# Designing a nanobody against Lepil_2774

The target is the nucleoid-associated protein Lepil_2774 from Leptonema illini, or possibly one domain of it.

Target sequence: MSDMMKNLGNLKQQMGQLKETVEKITAEADAGGGMVKAVANGEGRLISLKLDPKLMNEKDREMAEDLIVTAINKAADKARKQAEKEMKSLMGIPGMDKLFR

Starting nanobody sequence: EVQLVESGGGLVQPGGSLRLSCAASGYTFGPLWSGWYRQAPGKGREFVAAIDSDGSTTYADSVKGRFTISRDNSKNTVYLQMNSLRAEDTAVYYCAAIYLDRGLKIYWGQGTQVTVSS

Backbone model:
Amino acid sequence: MSDMMKNLGNLKQQMGQLKETVEKITAEADAGGGMVKAVANGEGRLISLKLDPKLMNEKDREMAEDLIVTAINKAADKARKQAEKEMKSLMGIPGMDKLFR
Amino acid sequence: EVQLVESGGGLVQPGGSLRLSCAASGYTFGPLWSGWYRQAPGKGREFVAAIDSDGSTTYADSVKGRFTISRDNSKNTVYLQMNSLRAEDTAVYYCAAIYLDRGLKIYWGQGTQVTVSS
């Protein structure tokens, strides 16, 4: 029982470090040859979005919306993949790899 | 100045196939981004498919698994292969592209009619 409590404490600490690491990992992606740039973190949270001023008109609004979604999704996927790469070093924690699926 | 010309539209039966082409004139470099939009009567213009400079593709949910966007850089042409066509695919199809020409520039084609008769 005492060893189980120590193991649970260590797992809690490792899970806290994992969450902190994933939140800090960011990735940038673009769409439309740089017309939209997005940054997301390893949890998939959008951190920033930048739009080229040429998209700021009625004629191109649908294109702008589509590029925004694409850039956001690319950035999120990229950040998730980076987070997965960094989490491979946390061997021996049950279910750790399922956290990023 | 770049001009985009669509071709390959027409009348087709439900379940049939068409391949749309979008050729660029007056430019020797490929686009940074290419996309297809469509507009049915009385509706707004909606996204169909896109291919970005890194080769990644995006599709509207309504066309996934049926339509394929592709690019032939040697011909400076973008294609939309449309399979398993349905009546709701009836629309004017527009190609669009982003080029780097002393800055980023957006171009739209004139449109080509696709009619799926049921």

Numbering runs sequentially along each chain and follows no antibody scheme. All structures and effects here are computed predictions, and real binding may differ.

## The site

The target offers a glycine-rich loop, G32 to G34, flanked by strand residues A31 and M35. A helical surface adds hydrophobic M63 and L67, acidic E62 and D66, polar T70 and basic K74. Target D52, K54, K59 and D60 complete the site.

In the starting binder, L32 and W33 of CDR1 rest on the glycine loop, while D52, D54 and S56 of CDR2 gather around target K74. I98, L104 and I106 of CDR3 cover target M35. Framework residues Y37, R45, F47 and W108 engage the target from K59 to D66. Each variant is built from, and compared with, the baseline, meaning the best design so far.

## A96->I, L104->Y and I106->R

With A96->I, L104->Y and I106->R in CDR3, the binder is expected to bind about as tightly as before. R106 gives up isoleucine's contacts with target M35 and D60 for salt bridges to E62 and D66. Y104 reaches target M63 as well as M35, and I96 remains marginal. The binder also shifts, taking its L32 and W33 off the glycine loop. The new charge pairs may simply offset lost packing, and the baseline stays.

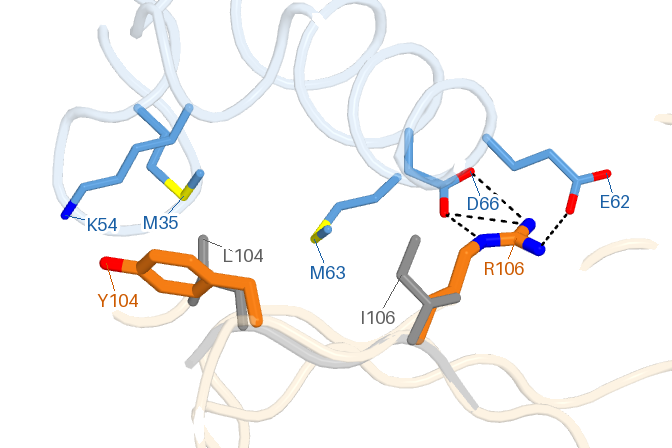
I106->R and L104->Y near target M35, E62, M63 and D66, with the old binder laid onto the new pose, old side chains gray, new ones orange and target residues blue. The close-ups each come from a single predicted structure, whose polar contacts are dashed; the text goes by what most predictions agree on, which may be fewer bonds.

## I98->D and I106->V

Against the baseline, the I98->D, I106->V variant loses heavily on predicted affinity. No reliable binding arrangement emerges. Both isoleucines pack against target M35 and M63, so a likely cause is placing a carboxylate against these methionines while shortening a hydrophobic neighbor. Neither swap is kept.

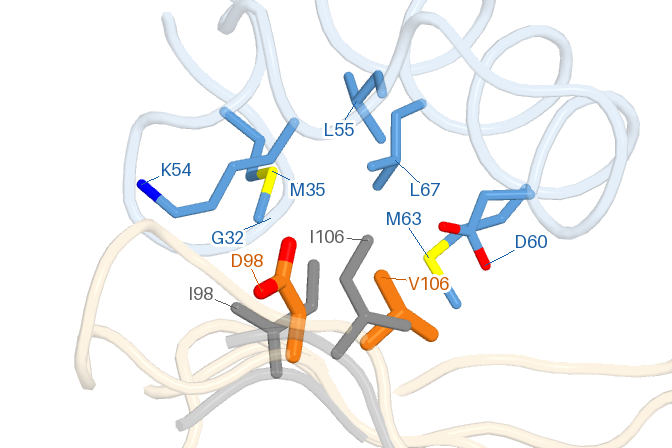
I106->V and I98->D overlaid on the earlier pose, near target M35, D60 and M63.

## D52->E

If the binder is given D52->E in CDR2, it will likely bind the target better. The aspartate packs on target A31, hydrogen bonds to the G32 backbone and pairs with K74. Glutamate, one methylene longer, keeps the A31 and G32 contacts and also bonds to the G33 backbone, although both it and binder D54 lose their salt bridges to K74. Glycines leave their backbone exposed, and better reach toward it may explain the gain. E52 enters the baseline.

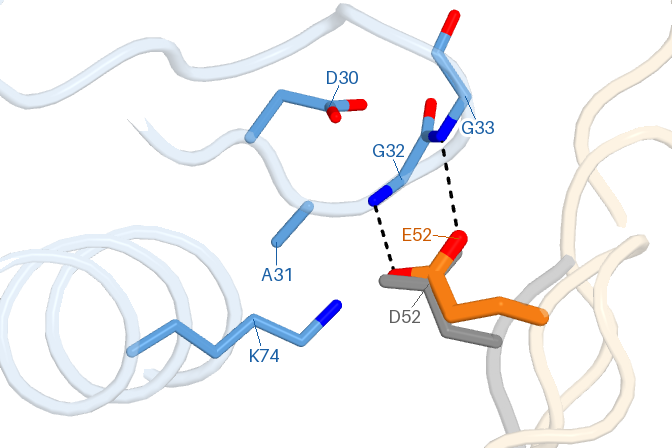
D52->E beside target A31, G32, G33 and K74.

## W33->H, S53->A and I106->L

Here W33->H, S53->A and I106->L together raise predicted binding. In CDR1, histidine gives up tryptophan's contact with target G32, keeps M63 and L67, and adds a hydrogen bond to D66. L106 covers the same residues as isoleucine, and binder position 53 has no stable contact either way.

Nearby, binder E52 trades its bond to target G33 for packing on T70, and both E52 and D54 regain salt bridges to K74. A small polar ring plausibly suits the boundary between hydrophobic and acidic surface, but the credit cannot be divided. All three swaps carry forward.

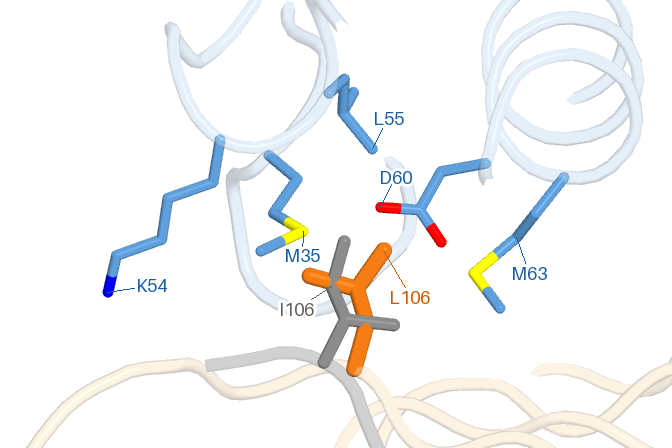
I106->L against target M35, D60 and M63.

## L32->V

Against the target, the L32->V form is predicted to perform far worse than the baseline. Binder L32 lies against target G33, and with valine the complex has no dependable pose. The shorter side chain may fit the loop poorly, though so modest a contact hardly explains so large an effect. Leucine stays.

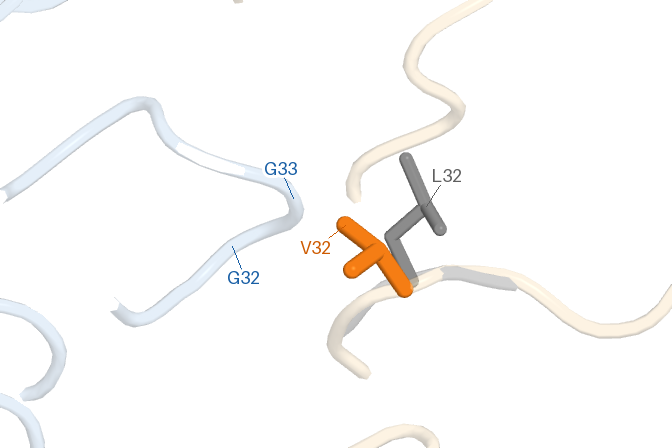
L32->V overlaid on the earlier pose, beside target G32 and G33.

## H33->W, E52->D and K105->R

With H33->W, E52->D and K105->R, the binder is expected to bind much less tightly. The variant cannot be placed with confidence. It removes the histidine that bonds to target D66 and shortens the glutamate lying between G32 and K74, while binder K105 has no lasting contact to lose. Yet W33 and D52 both work in the starting model, so the contacts do not explain the size of the drop. The baseline stands.

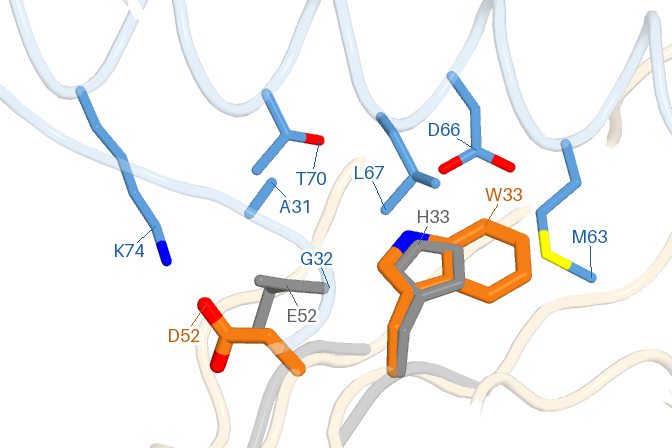
E52->D and H33->W overlaid on the earlier pose, near target G32, D66, L67 and K74.

## T58->S and L104->F

Against the baseline, the T58->S, L104->F variant wins on predicted affinity. Binder L104 packs on target M35 and bonds through its backbone to K54. Phenylalanine keeps both contacts and extends to target G33 and D52, while binder L32 now meets G32 too. A flat ring can lie close against a glycine loop, which may outweigh the losses: position 58 drops its hydrogen bond to target T70, binder Y37 its packing on D66, and binder E52 its salt bridge. Both swaps are kept, though neither is tested alone.

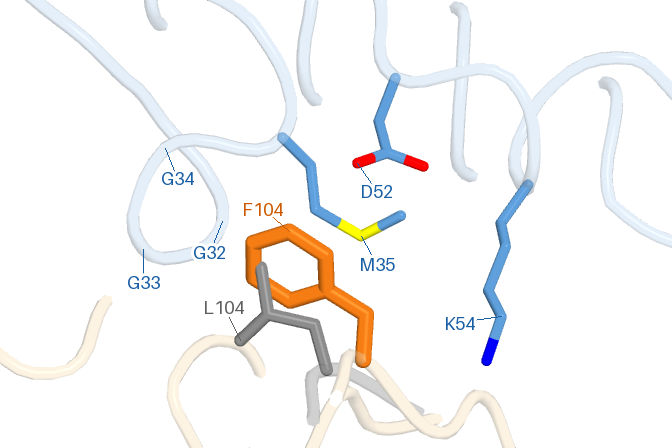
L104->F among target G33, M35, D52 and K54.

## S56->G

If the binder is given S56->G, it will likely bind the target much as before. The CDR2 serine hydrogen bonds to target K74, whereas glycine makes no stable contact. That bond seems to be worth little, perhaps because water can satisfy a lysine just as well. The baseline retains S56.

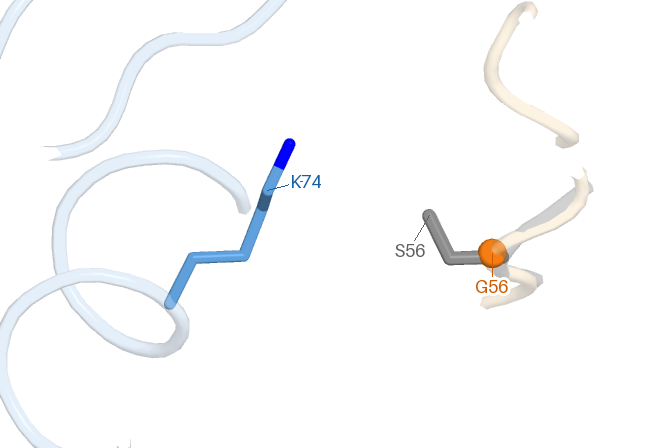
S56->G near target K74.

## H33->L, S56->W and F104->G

Here H33->L, S56->W and F104->G sharply lower predicted binding. No convincing complex forms in the model. Leucine cannot supply histidine's hydrogen bond to target D66, glycine removes the ring covering G33 and M35, and tryptophan adds bulk beside K74. Any of these could contribute, and all are discarded.

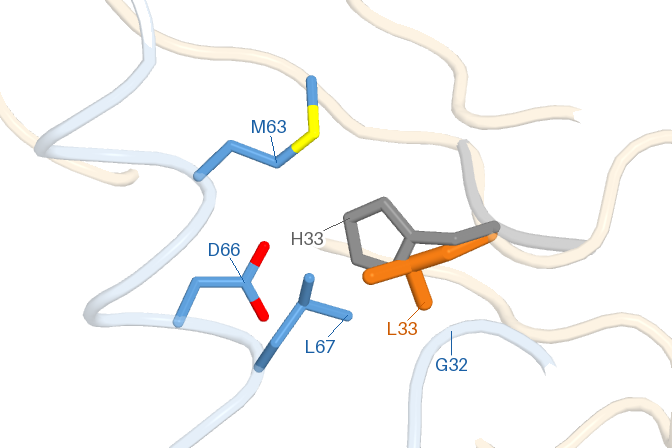
H33->L overlaid on the earlier pose, near target M63, D66 and L67.

## L32->H, H33->K, S56->A and F104->I

Against the target, the form with L32->H, H33->K, S56->A and F104->I is expected to perform far worse than the baseline. Its position on the target is uncertain. Both side chains resting on the glycine loop, binder L32 and F104, change shape. Lysine could in principle pair with target D66, but it also brings charge close to M63 and L67. Alanine is the least likely culprit, since glycine is tolerated at 56. Nothing is kept.

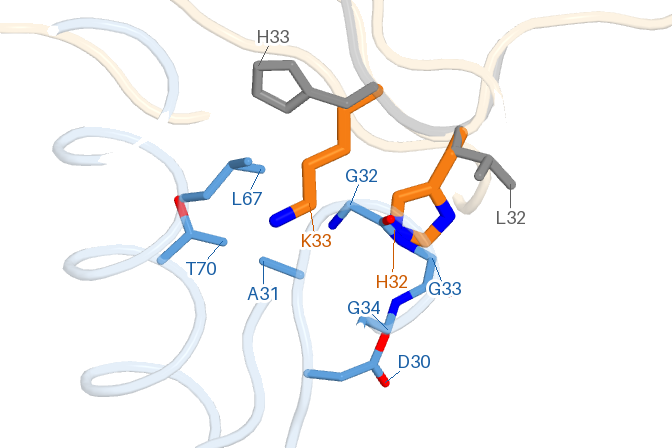
H33->K and L32->H overlaid on the earlier pose, near target G32, G33 and L67.

## H33->Y and S56->E

With H33->Y and S56->E, the binder is expected to bind far less tightly. The model finds no trustworthy pose. Tyrosine can donate a hydrogen bond, but its hydroxyl sits farther out than histidine's nitrogens and may miss target D66. Glutamate might attract target K74, yet it joins the already acidic binder E52 and D54. The baseline is unchanged.

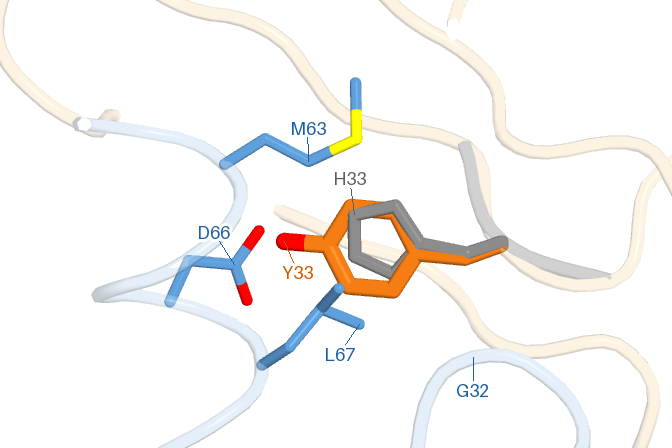
H33->Y overlaid on the earlier pose, near target M63, D66 and L67.

## A50->S, I98->V, R102->G and Y107->L

Against the baseline, the variant with A50->S, I98->V, R102->G and Y107->L wins on predicted affinity. In CDR2, A50 only grazes target D66, and serine's hydroxyl turns that proximity into a hydrogen bond. V98 keeps target M35 but withdraws from M63 and L67, while binder positions 102 and 107 make little or no contact before or after.

Elsewhere, binder Y37 packs on target D66 again and E52 recovers its salt bridge to K74, although H33 leaves M63. A closer fit around D66 is a reasonable explanation, but no swap is isolated. All four join the baseline.

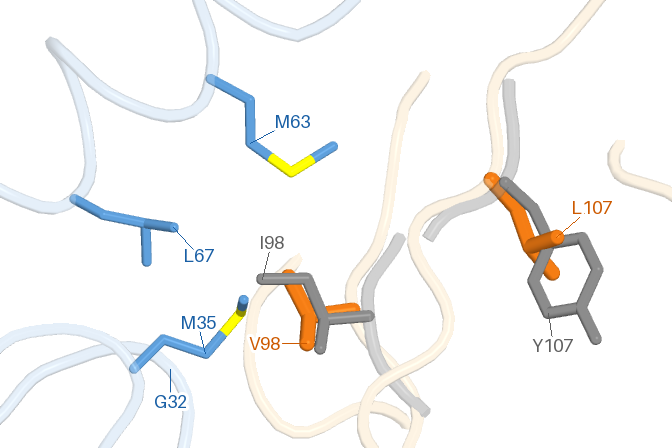
I98->V and Y107->L near target M35, M63 and L67.

## L32->T

If the binder is given L32->T, it will likely bind the target about equally well. Threonine preserves the packing on target G32 and G33 and adds a hydrogen bond to the G32 backbone, while binder F104 gains contact with G34. Valine has nearly the same shape but fared badly, so the hydroxyl may compensate for the shorter reach. The two were tried in different baselines, however. L32 remains.

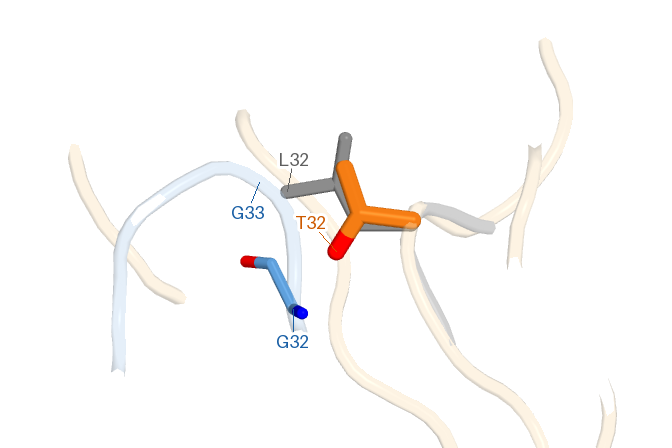
L32->T against target G32 and G33.

## S50->A, E52->D, S56->D and V98->I

Here S50->A, E52->D, S56->D and V98->I lower predicted binding. A50 loses the hydrogen bond to target D66, and binder D52 keeps A31, G32 and K74 but falls short of T70. D56 packs against target K74 without forming a salt bridge, and I98 regains M63 and L67. The added packing does not make up the difference, which fits a preference for S50 and E52 without proving either. The baseline holds.

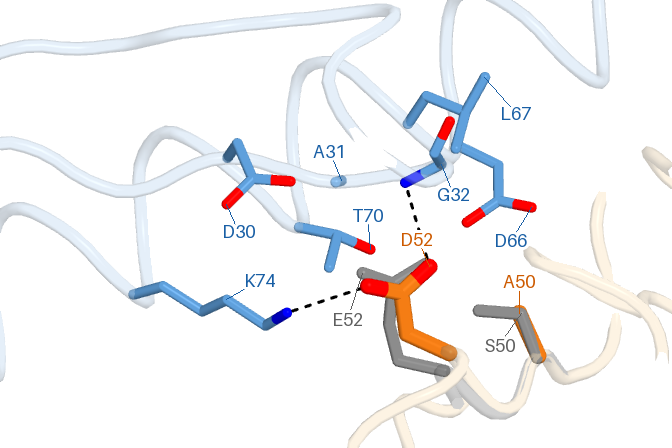
E52->D and S50->A near target G32, D66, T70 and K74.

## H33->N and F104->G

Against the target, the form with H33->N and F104->G is predicted to perform much worse than the baseline. It settles into no reliable pose. Asparagine could donate a hydrogen bond to target D66 but offers less surface to L67, and glycine removes all side-chain packing on target G33, M35 and D52. Either loss could be responsible, and neither swap is retained.

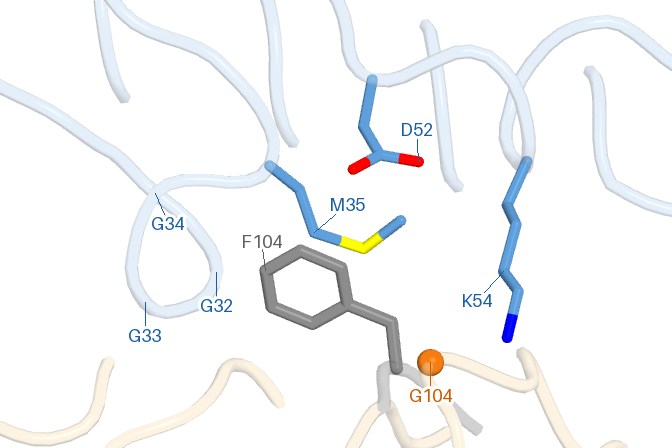
F104->G overlaid on the earlier pose, near target G33, M35, D52 and K54.

## D54->H, A96->D and A97->Y

With D54->H, A96->D and A97->Y, the binder is expected to bind much more weakly. The modelled complex is unreliable. Histidine removes the charge that pairs with target K74. The two alanines only brush target M63, but they lie at the base of CDR3, where a charge or a large ring could disturb the binder's own structure. The baseline stays.

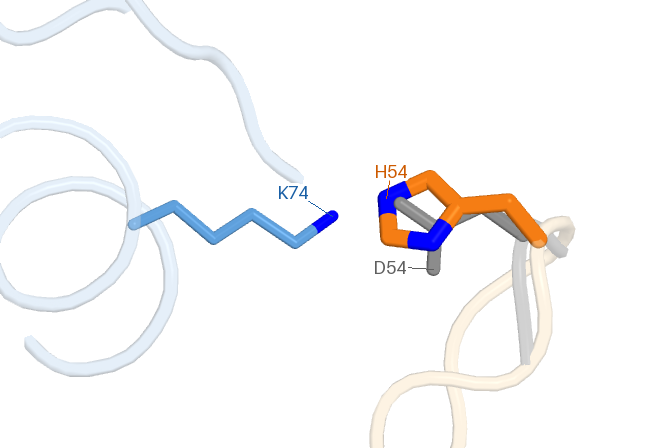
D54->H overlaid on the earlier pose, near target K74.

## H33->L

Against the baseline, the H33->L variant loses by a wide margin on predicted affinity. This swap alone is enough to leave the pose undetermined. Histidine both bonds to target D66 and packs on L67, whereas leucine can offer only packing. Tryptophan lacks that bond in the starting model too, so ring shape may matter alongside polarity. H33 is retained.

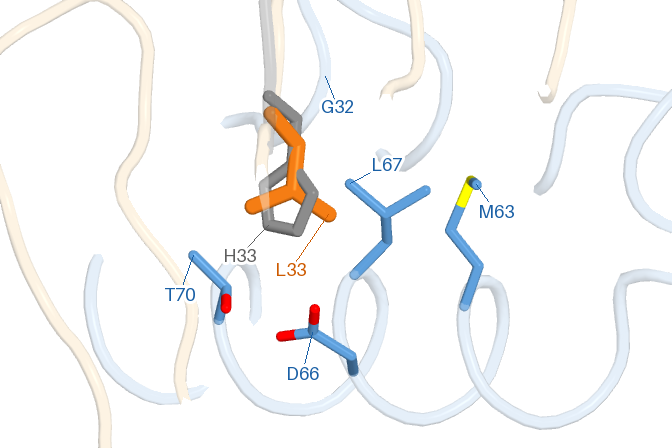
H33->L overlaid on the earlier pose, near target M63, D66 and L67.

## The final design

The best design is the baseline established by A50->S, I98->V, R102->G and Y107->L. It also carries D52->E, W33->H, S53->A, I106->L, T58->S and L104->F. It is predicted to bind far better than the start, with a confidently modelled interface.

Final sequence: EVQLVESGGGLVQPGGSLRLSCAASGYTFGPLHSGWYRQAPGKGREFVASIEADGSTSYADSVKGRFTISRDNSKNTVYLQMNSLRAEDTAVYYCAAVYLDGGFKLLWGQGTQVTVSS

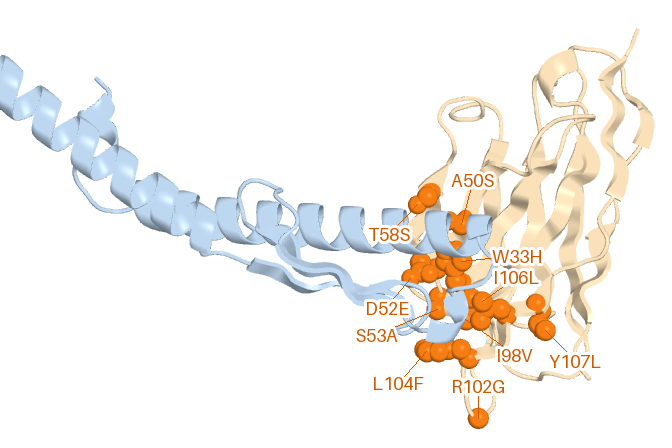
The final complex, with the target pale blue, the binder pale orange and side chains that differ from the start as orange spheres.

## What this target wants

The predictions favor neutral hydrogen-bond donors around target D66, supplied by binder H33, Y37 and S50, with F47 packing alongside. Binder E52 spans the glycine loop and target K74, and is preferred to aspartate. D54 also pairs with K74, while the hydrogen bond from S56 appears dispensable.

They also favor hydrophobic cover for target M35 and M63, provided by binder V98, F104 and L106, with the ring of F104 reaching the glycine loop. Leucine or threonine at binder position 32 fits that loop. Framework R45 pairs with target E62 and W108 bonds to D60, though neither is varied.

The clearest swaps to avoid are H33->L and L32->V, each predicted to be very costly alone. Other replacements of H33, glycine at 104, aspartate at 98, loss of D54 and bulk or charge at the base of CDR3 are suspect, but appear only in combinations. Extra salt bridges are no guarantee of a predicted gain when they come at the expense of packing.